# Nanobody substitutions at the interface with ribosomal protein uS8

## The starting design

The target was small ribosomal subunit protein uS8 from a Candidatus Liptonbacteria bacterium, and the binder was a 121-residue nanobody. All structures and effects described here came from prediction, with no binding measured.

Target sequence: MYYDLLPKIKNAVLARKASLIVPFSRMNFEVAKVLVKGKYLRDVQKKVINRHNFLEIKIAYLDNQPFLTNFKIFSKPSRHIYVNYRELRSVRNGYGLAILSTPKGILDNREAKKNKVGGEYLFEVW

Starting nanobody, numbered sequentially along the chain: QVQLVESGGGLVQPGGSLRLSCAASGITLSDNLYGWYRQAPGKQRELVARSLRNGGLRYADSVKGRFTISRDNDKSTVYLQMNSLKPEDTAVYYCNIVDLEVPYGPYERSWGQGTQVTVSS

Modelled complex:
């Protein structure tokens, strides 16, 4: 789940790693793909190692500075936060991204607003 | 095609000021990253100042407090205000735009041809 994935990504960034490998999940794969599209990650690929599925996540840097510096989790197993697309605001004055689970899939806040869909507000990155 | 044209360089005395401009065409600034780099003769190109993905700015230690990077999205122009210039600031200054809207990889970089800044007594 993303609440386990995001800390692992942040730790890899703090250690200045080029990539990390995590167990595959469809949710984590869809989340990572949205972060790649948002240019917070460089790439994500599904890998098979010893008959088990993994994700290889490549971290994005520019002149040794990471594009993804932090995150904030909003929806947790104990509490789910739902929003209408009209309630979506820019994140950190346009310098961040929110990730939602919607009927049209995992979307960032810009795509969710463009497609006029609301959903579960998962986390923000910046 | 992204094109970057720097201007505003020249000869200035120590303690003087210059304002560099970089006119960008073929790209929007509001969704992308921008920066200034410099290269003195016989040295590698080095970061002077740039925008960060999180909305912050980064300056080289040697220019902090003296240089200010900014932009005007409506004019598609990036600026570098250089104050309290020193002889060690002498270099060719290059504008850089990082295009985050490319379909492959995290980004593509575009560079101008540079503008000479010379600080001499």
């Amino acid at each position: 789940m993303y609440y386990d994935l995001l800390p692992k990504i942040k730790n890899a960034v703090l250690a200045r790693k080029a990539s990390l490998i995590v167990p595959f999940s469809r949710m984590n794969f869809e989340v990572a793909k949205v972060l790649v599209k948002g240019k917070y990650l460089r790439d994500v690929q599904k890998k098979v190692i010893n008959r088990h599925n993994f994700l290889e996540i490549k971290i994005a840097y520019l002149d040794n500075q990471p594009f993804l510096t932090n995150f904030k989790i909003f929806s947790k197993p104990s509490r789910h936060i739902y929003v209408n697309y009209r309630e979506l605001r820019s994140v950190r004055n346009g310098y961040g991204l929110a990730i939602l689970s919607t009927p049209k899939g995992i979307l960032d806040n810009r795509e969710a607003k463009k497609n006029k869909v609301g959903g579960e507000y998962l986390f923000e990155v910046w | 095609q992204v094109q970057l044209v720097e201007s505003g360089g020249g000869l200035v005395q120590p303690g003087g000021s210059l304002r560099l401009s970089c006119a960008a065409s073929g790209i929007t600034l509001s969704d992308n990253l921008y920066g200034w780099y410099r290269q003195a003769p016989g040295k590698q190109r080095e970061l002077v100042a740039r925008s960060l993905r999180n909305g912050g700015l980064r300056y080289a230690d040697s220019v902090k407090g003296r240089f200010t990077i900014s932009r005007d999205n409506d004019k598609s122009t990036v600026y570098l205000q250089m104050n309290s210039l020193k002889p060690e600031d002498t270099a060719v200054y290059y504008c850089n735009i990082v295009d985050l809207e490319v379909p492959y990889g995290p980004y593509e970089r575009s560079w101008g041809q540079g503008t000479q800044v010379t600080v001499s007594s």

The nanobody sat mainly on target loops. Binder Leu33, Arg53, Leu100 and Tyr107 lay against target Phe67, while Arg50, Val98, Tyr107 and Arg109 met target Leu62. The CDR3 backbone hydrogen-bonded to target Lys39, and framework residues Tyr37 and Arg71 to target Asp63 and Tyr95, respectively. Each candidate was compared with the parent sequence, the best design up to that point.

## Around target Leu62 and Phe67

Tyr107Phe/Arg109Lys, in CDR3, was predicted to be deleterious. Lys109 kept the salt bridge to target Asp63. Phe107, lacking a hydroxyl, lost the hydrogen bond to the target Tyr61 backbone and traded target Leu62 for Lys39, Arg42 and Ala60. Binder contacts with target Tyr95 and Trp126 also disappeared.

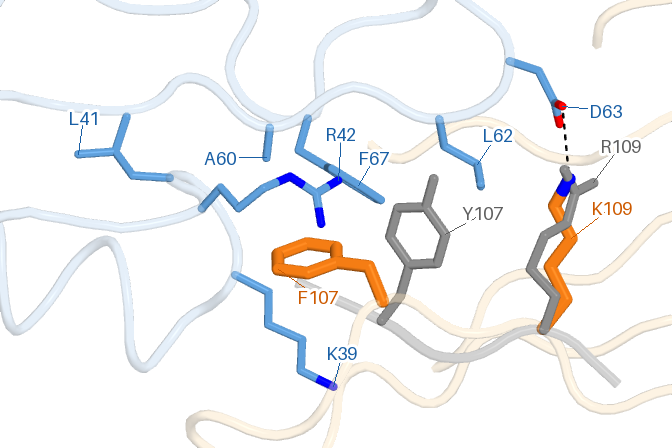
Tyr107Phe/Arg109Lys near target Lys39, Leu62, Asp63 and Phe67, with old side chains gray, new ones orange and target residues blue. The close-ups each come from a single predicted structure, whose polar contacts are dashed; only those that persist from model to model count as bonds in the text.

Arg53Gln/Val98Met/Tyr107Trp was predicted to be strongly deleterious. In the parent, CDR2's Arg53 hydrogen-bonded to target Gly38 and Tyr40, while Val98 and Tyr107 covered target Leu62. The candidate could not be placed reliably, so no single substitution could be blamed.

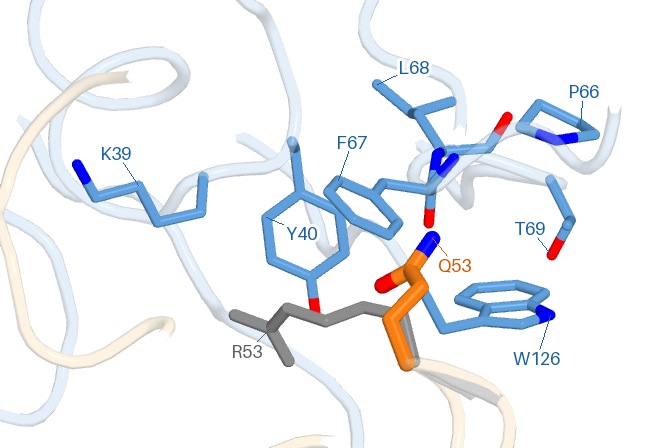
Arg53Gln, overlaid on the parent's pose, near target Lys39, Tyr40 and Phe67.

Leu100Ile alone had a large deleterious effect in the prediction. CDR3's Leu100 had rested on target Phe67, and its isomer left no dependable binding mode. Isoleucine is equally hydrophobic but branches nearer the backbone, which suggested that shape mattered here.

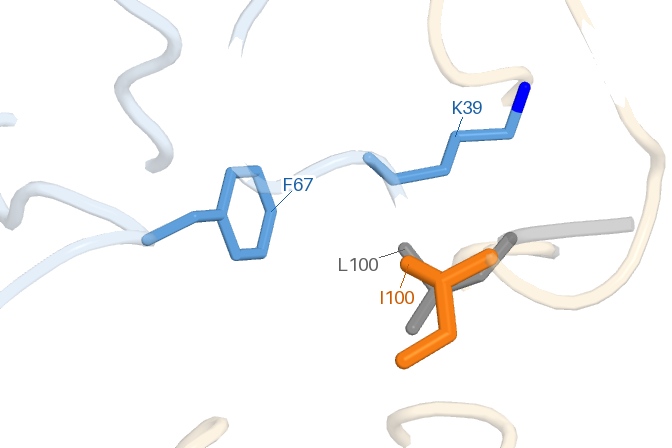
Leu100Ile beside target Lys39 and Phe67.

## CDR2 and CDR3 between target Lys39 and Phe67

Arg58Leu, in CDR2, was predicted to be beneficial. Arginine had hydrogen-bonded to the target Asp63 backbone and leaned on target Gln65, and leucine kept only the latter contact. A shorter, uncharged side chain may have been less costly to settle there. This candidate became the parent sequence.

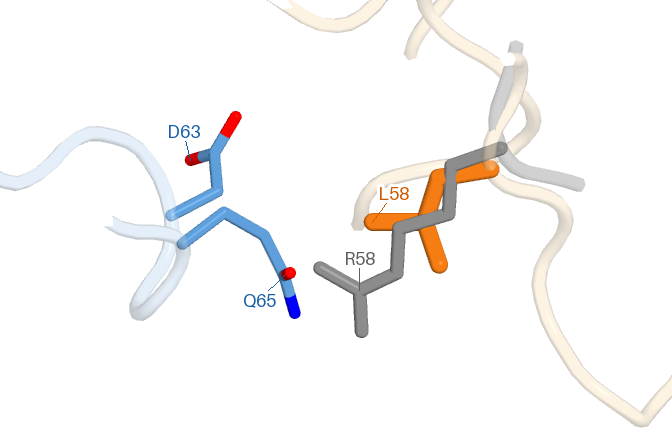
Arg58Leu beside target Asp63 and Gln65.

The prediction for Arg53Met/Gly55Ile/Arg109Tyr was deleterious. Met53 still lay against target Lys39, Tyr40 and Phe67, without arginine's hydrogen bonds, and Tyr109 could not keep the salt bridge to target Asp63. The nanobody shifted: position 55 went from grazing target Tyr95 to grazing target Arg110, and binder Tyr37 left target Asp63.

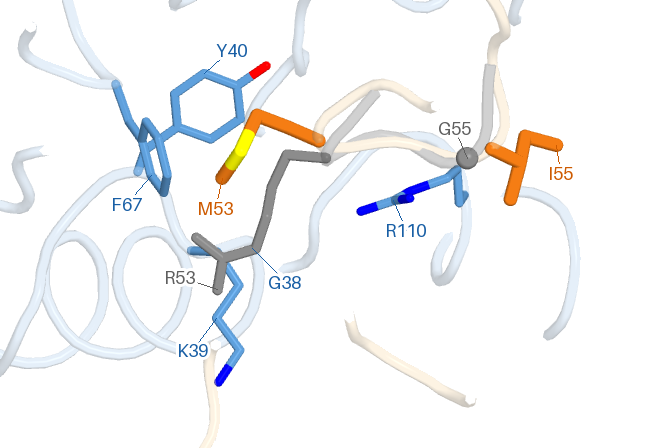
Arg53Met/Gly55Ile near target Lys39, Tyr40, Phe67 and Arg110, with the parent overlaid on the new pose.

Leu52Thr/Leu100Trp/Pro103Trp was also predicted to be deleterious. Both tryptophans reached target Phe67, but the smaller Thr52 lost leucine's contact with target Gln65. Backbone hydrogen bonds from binder Val102 and Gly105 to target Lys39 vanished, as did binder Arg71's bond to target Tyr95. The added bulk may have displaced CDR3.

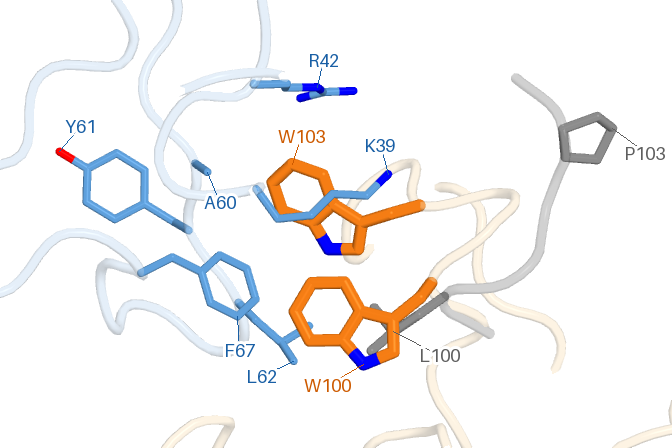
Leu100Trp/Pro103Trp near target Lys39, Tyr61 and Phe67, with the parent overlaid on the new pose.

For Arg53Trp/Gly55Val/Val102Asp, the predicted effect was strongly deleterious. It put bulkier residues into CDR2 near target Tyr40 and Tyr95, and a charge where the CDR3 backbone had bonded to target Lys39. No credible complex emerged, leaving the cause unresolved.

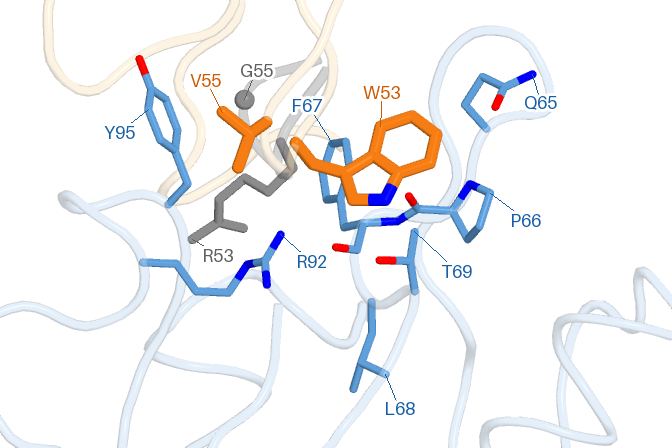
Arg53Trp/Gly55Val, overlaid on the parent's pose, near target Phe67, Arg92 and Tyr95.

Tyr104Asp/Pro106Glu/Tyr107Trp was predicted to be beneficial. Tyr104 had only brushed target Lys39 and Pro106 had rested on target Arg42; both replacements hydrogen-bonded to that lysine through their backbones, while binder Gly105 stopped doing so. Trp107 lay against target Ala60 and Phe67, giving up tyrosine's hydrogen bond. The acidic residues may have suited this basic patch, though no salt bridge appeared. All three were carried forward, their separate contributions unknown.

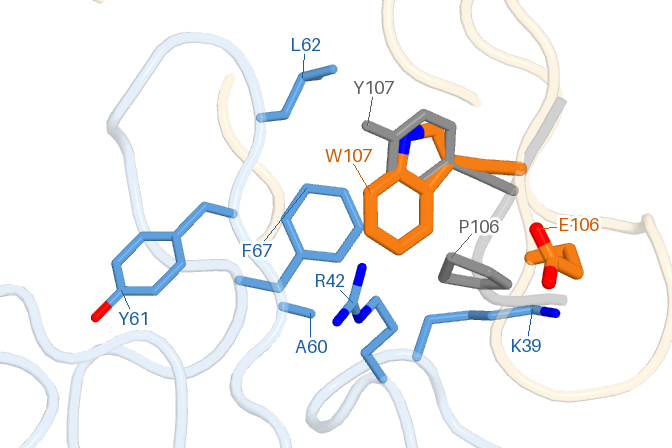
Pro106Glu/Tyr107Trp near target Lys39, Arg42, Ala60 and Phe67.

Arg53Leu/Arg109Glu came out as beneficial in the prediction. Leu53 gave up the hydrogen bond to the target Gly38 backbone but fitted against target Lys39, Tyr40 and Phe67, a plausible home for a nonpolar side chain. Glu109 lost the salt bridge to target Asp63 and only skimmed target Leu62, while binder Trp107 gained contact with target Tyr61. The pair joined the parent sequence together.

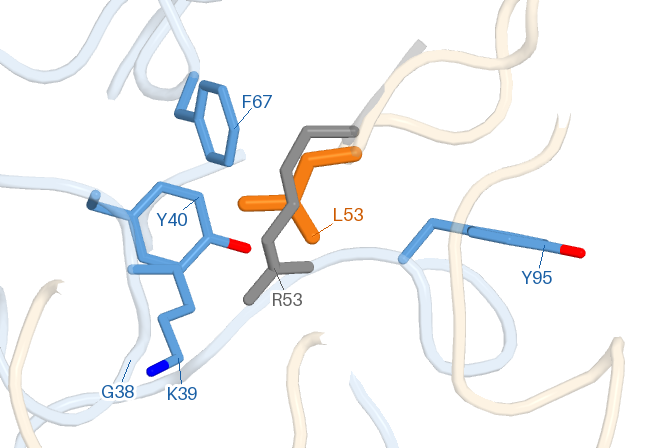
Arg53Leu among target Gly38, Lys39, Tyr40 and Phe67.

Leu53Pro/Val102Phe was predicted to be markedly deleterious. Phe102 preserved the backbone bond to target Lys39, but Pro53 retained only target Phe67 among leucine's partners. Binder Asn54 lost target Thr69 and Trp126, and binder Arg71 lost target Tyr95, so proline's rigid ring may have distorted CDR2.

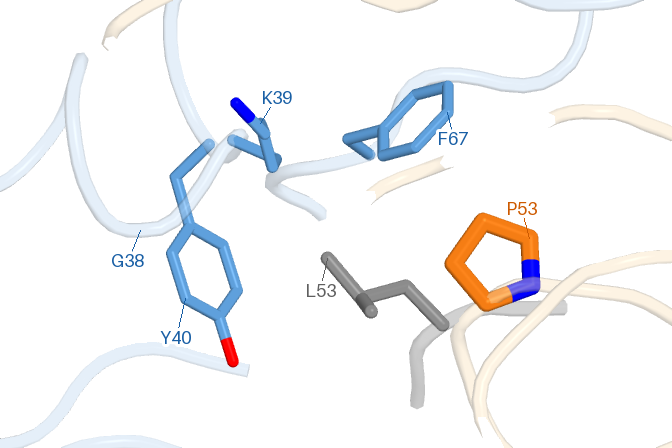
Leu53Pro near target Lys39, Tyr40 and Phe67.

## Target Asp63, Arg42 and their neighbors

A strongly deleterious effect was predicted for Arg50Lys/Asp104Asn/Glu109Ser. CDR2's Arg50 had formed a salt bridge with target Asp63 and a hydrogen bond to the target Leu62 backbone, an arrangement lysine might struggle to reproduce. The other substitutions removed acidic groups near target Lys39 and Leu62. Without a trustworthy structure, these effects could not be separated.

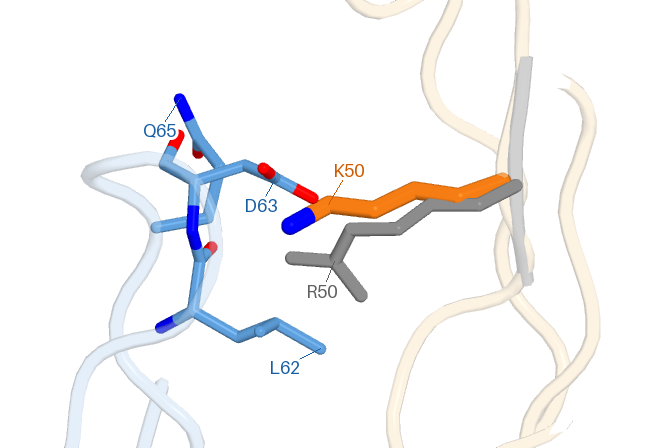
Arg50Lys, overlaid on the parent's pose, near target Leu62, Asp63 and Gln65.

Gly105Ser/Trp107Tyr was predicted to be highly deleterious. Ser105 hydrogen-bonded to target Arg42, as the glycine backbone had. Trp107 had come to span target Arg42, Ala60, Tyr61, Leu62 and Phe67, whereas tyrosine reached only the last two. The reduced coverage was a plausible cause, though serine could also have contributed.

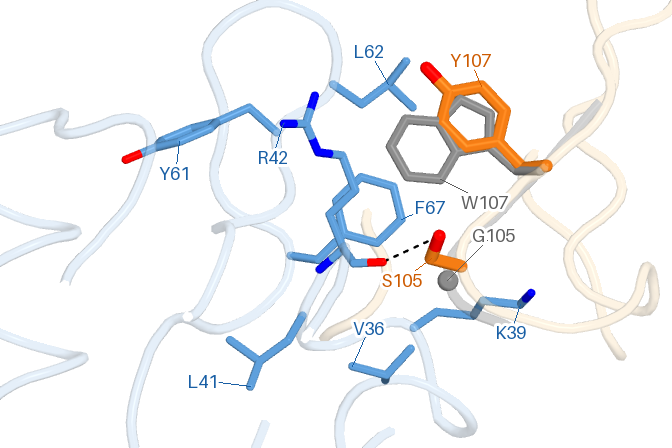
Gly105Ser/Trp107Tyr near target Arg42, Tyr61, Leu62 and Phe67.

## From target Tyr95 across to Lys39

On its own, Gly55Asp was predicted to be strongly deleterious. Glycine had scarcely met target Tyr95, while aspartate lay against it and hydrogen-bonded to it. However, the bonds from binder Arg71 to that tyrosine and from binder Asn54 to target Thr69 were lost. A side chain here apparently disturbed its neighbors.

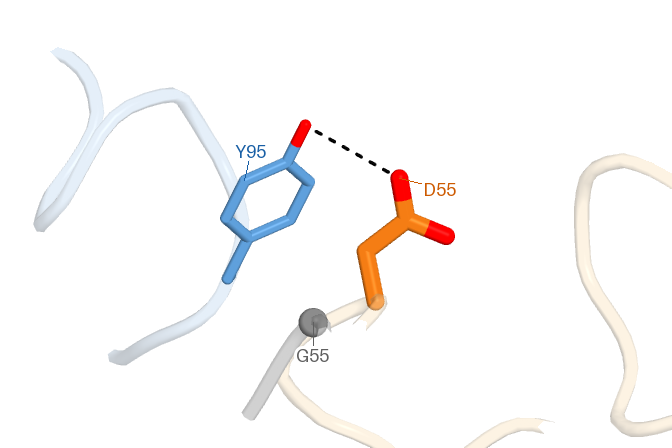
Gly55Asp beside target Tyr95.

Gly55Arg/Leu58Val/Leu100Ile carried a large deleterious prediction as well. It enlarged the residue facing target Tyr95, shortened the one on target Gln65 and reshaped Leu100, which now rested on target Lys39. The nanobody's placement became uncertain, as it had with Leu100Ile alone.

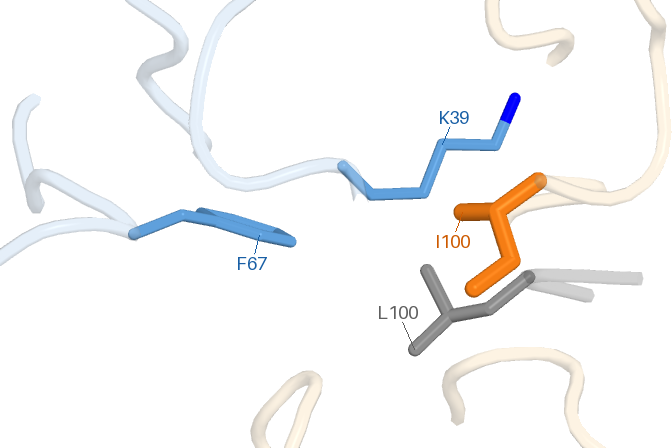
Leu100Ile near target Lys39 and Phe67.

Leu33Asp/Arg50Leu was predicted to be severely deleterious, and no reliable complex was obtained. CDR1's Leu33 had lightly touched target Leu62 and Phe67, a nonpolar setting probably ill suited to aspartate. Leucine at 50 could not supply arginine's salt bridge to target Asp63.

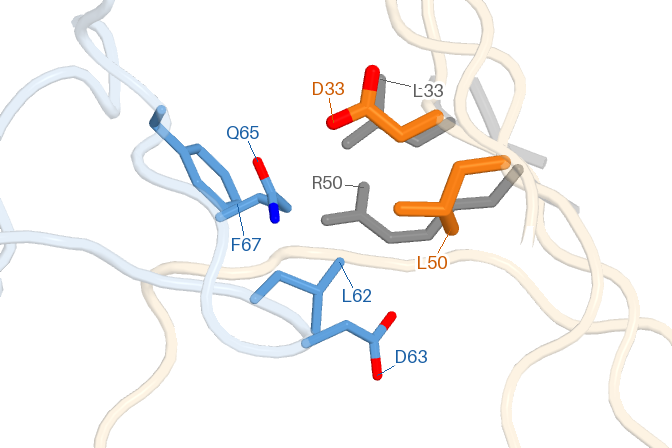
Leu33Asp/Arg50Leu, overlaid on the parent's pose, near target Leu62, Asp63 and Phe67.

The predicted effect of Gly55Ala/Asp104Ser was strongly deleterious. Ala55 made closer contact with target Tyr95, but Ser104 lost the backbone bond to target Lys39 and merely grazed it and target Val36. These modest changes did not fully explain so large an effect.

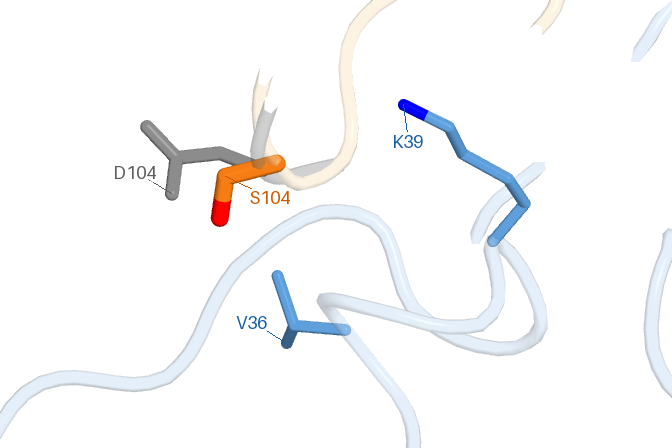
Asp104Ser near target Val36 and Lys39.

Leu100Glu was predicted to be highly deleterious, with no convincing binding mode. Although glutamate might have paired with target Lys39, leucine had probably served as a nonpolar surface against the lysine's hydrocarbon stem.

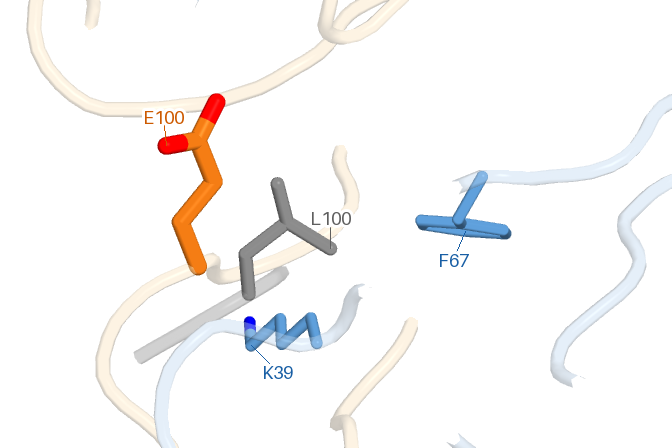
Leu100Glu beside target Lys39 and Phe67.

## The resulting design

The best design carried Arg53Leu/Arg58Leu/Tyr104Asp/Pro106Glu/Tyr107Trp/Arg109Glu. It was predicted to be far better than the start, with a confidently modelled interface.

Final nanobody: QVQLVESGGGLVQPGGSLRLSCAASGITLSDNLYGWYRQAPGKQRELVARSLLNGGLLYADSVKGRFTISRDNDKSTVYLQMNSLKPEDTAVYYCNIVDLEVPDGEWEESWGQGTQVTVSS

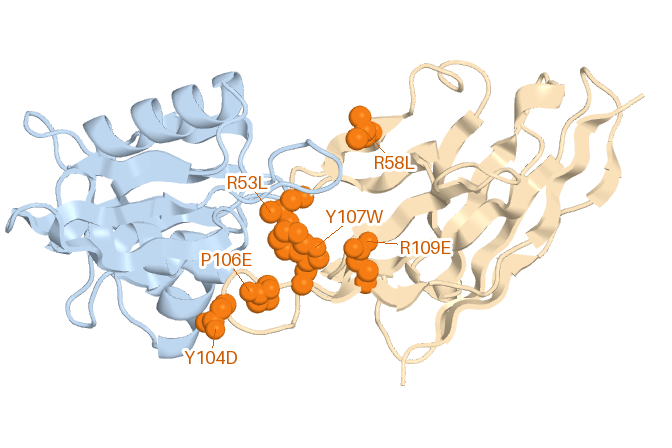
The final complex, with the target pale blue, the binder pale orange and side chains that differ from the start as orange spheres.

## What the target wants from a binder

The predictions favored nonpolar side chains of particular shapes: leucine at binder position 53 against target Lys39, Tyr40 and Phe67, leucine at 58 on target Gln65, leucine at 100 on target Lys39, and tryptophan at 107 across the patch from target Arg42 to Phe67. They also favored an acidic CDR3 (Asp104, Glu106, Glu109), with the backbone at 102, 104 and 106 bonded to target Lys39 and that of Gly105 to target Arg42. The preferences at 53, 104, 106, 107 and 109 rested on combined substitutions.

Polar anchors completed the modelled interface: binder Tyr37 and Arg50 on target Asp63, Asn54 on target Thr69, and Arg71 on target Tyr95. The clearest things to avoid were isoleucine or glutamate at 100 and aspartate at 55. Every candidate that replaced Gly55 or Arg50 fared worse, as did the one with proline at 53, although most carried other substitutions too. New contacts tended not to help in the predictions when they came at the expense of these anchors.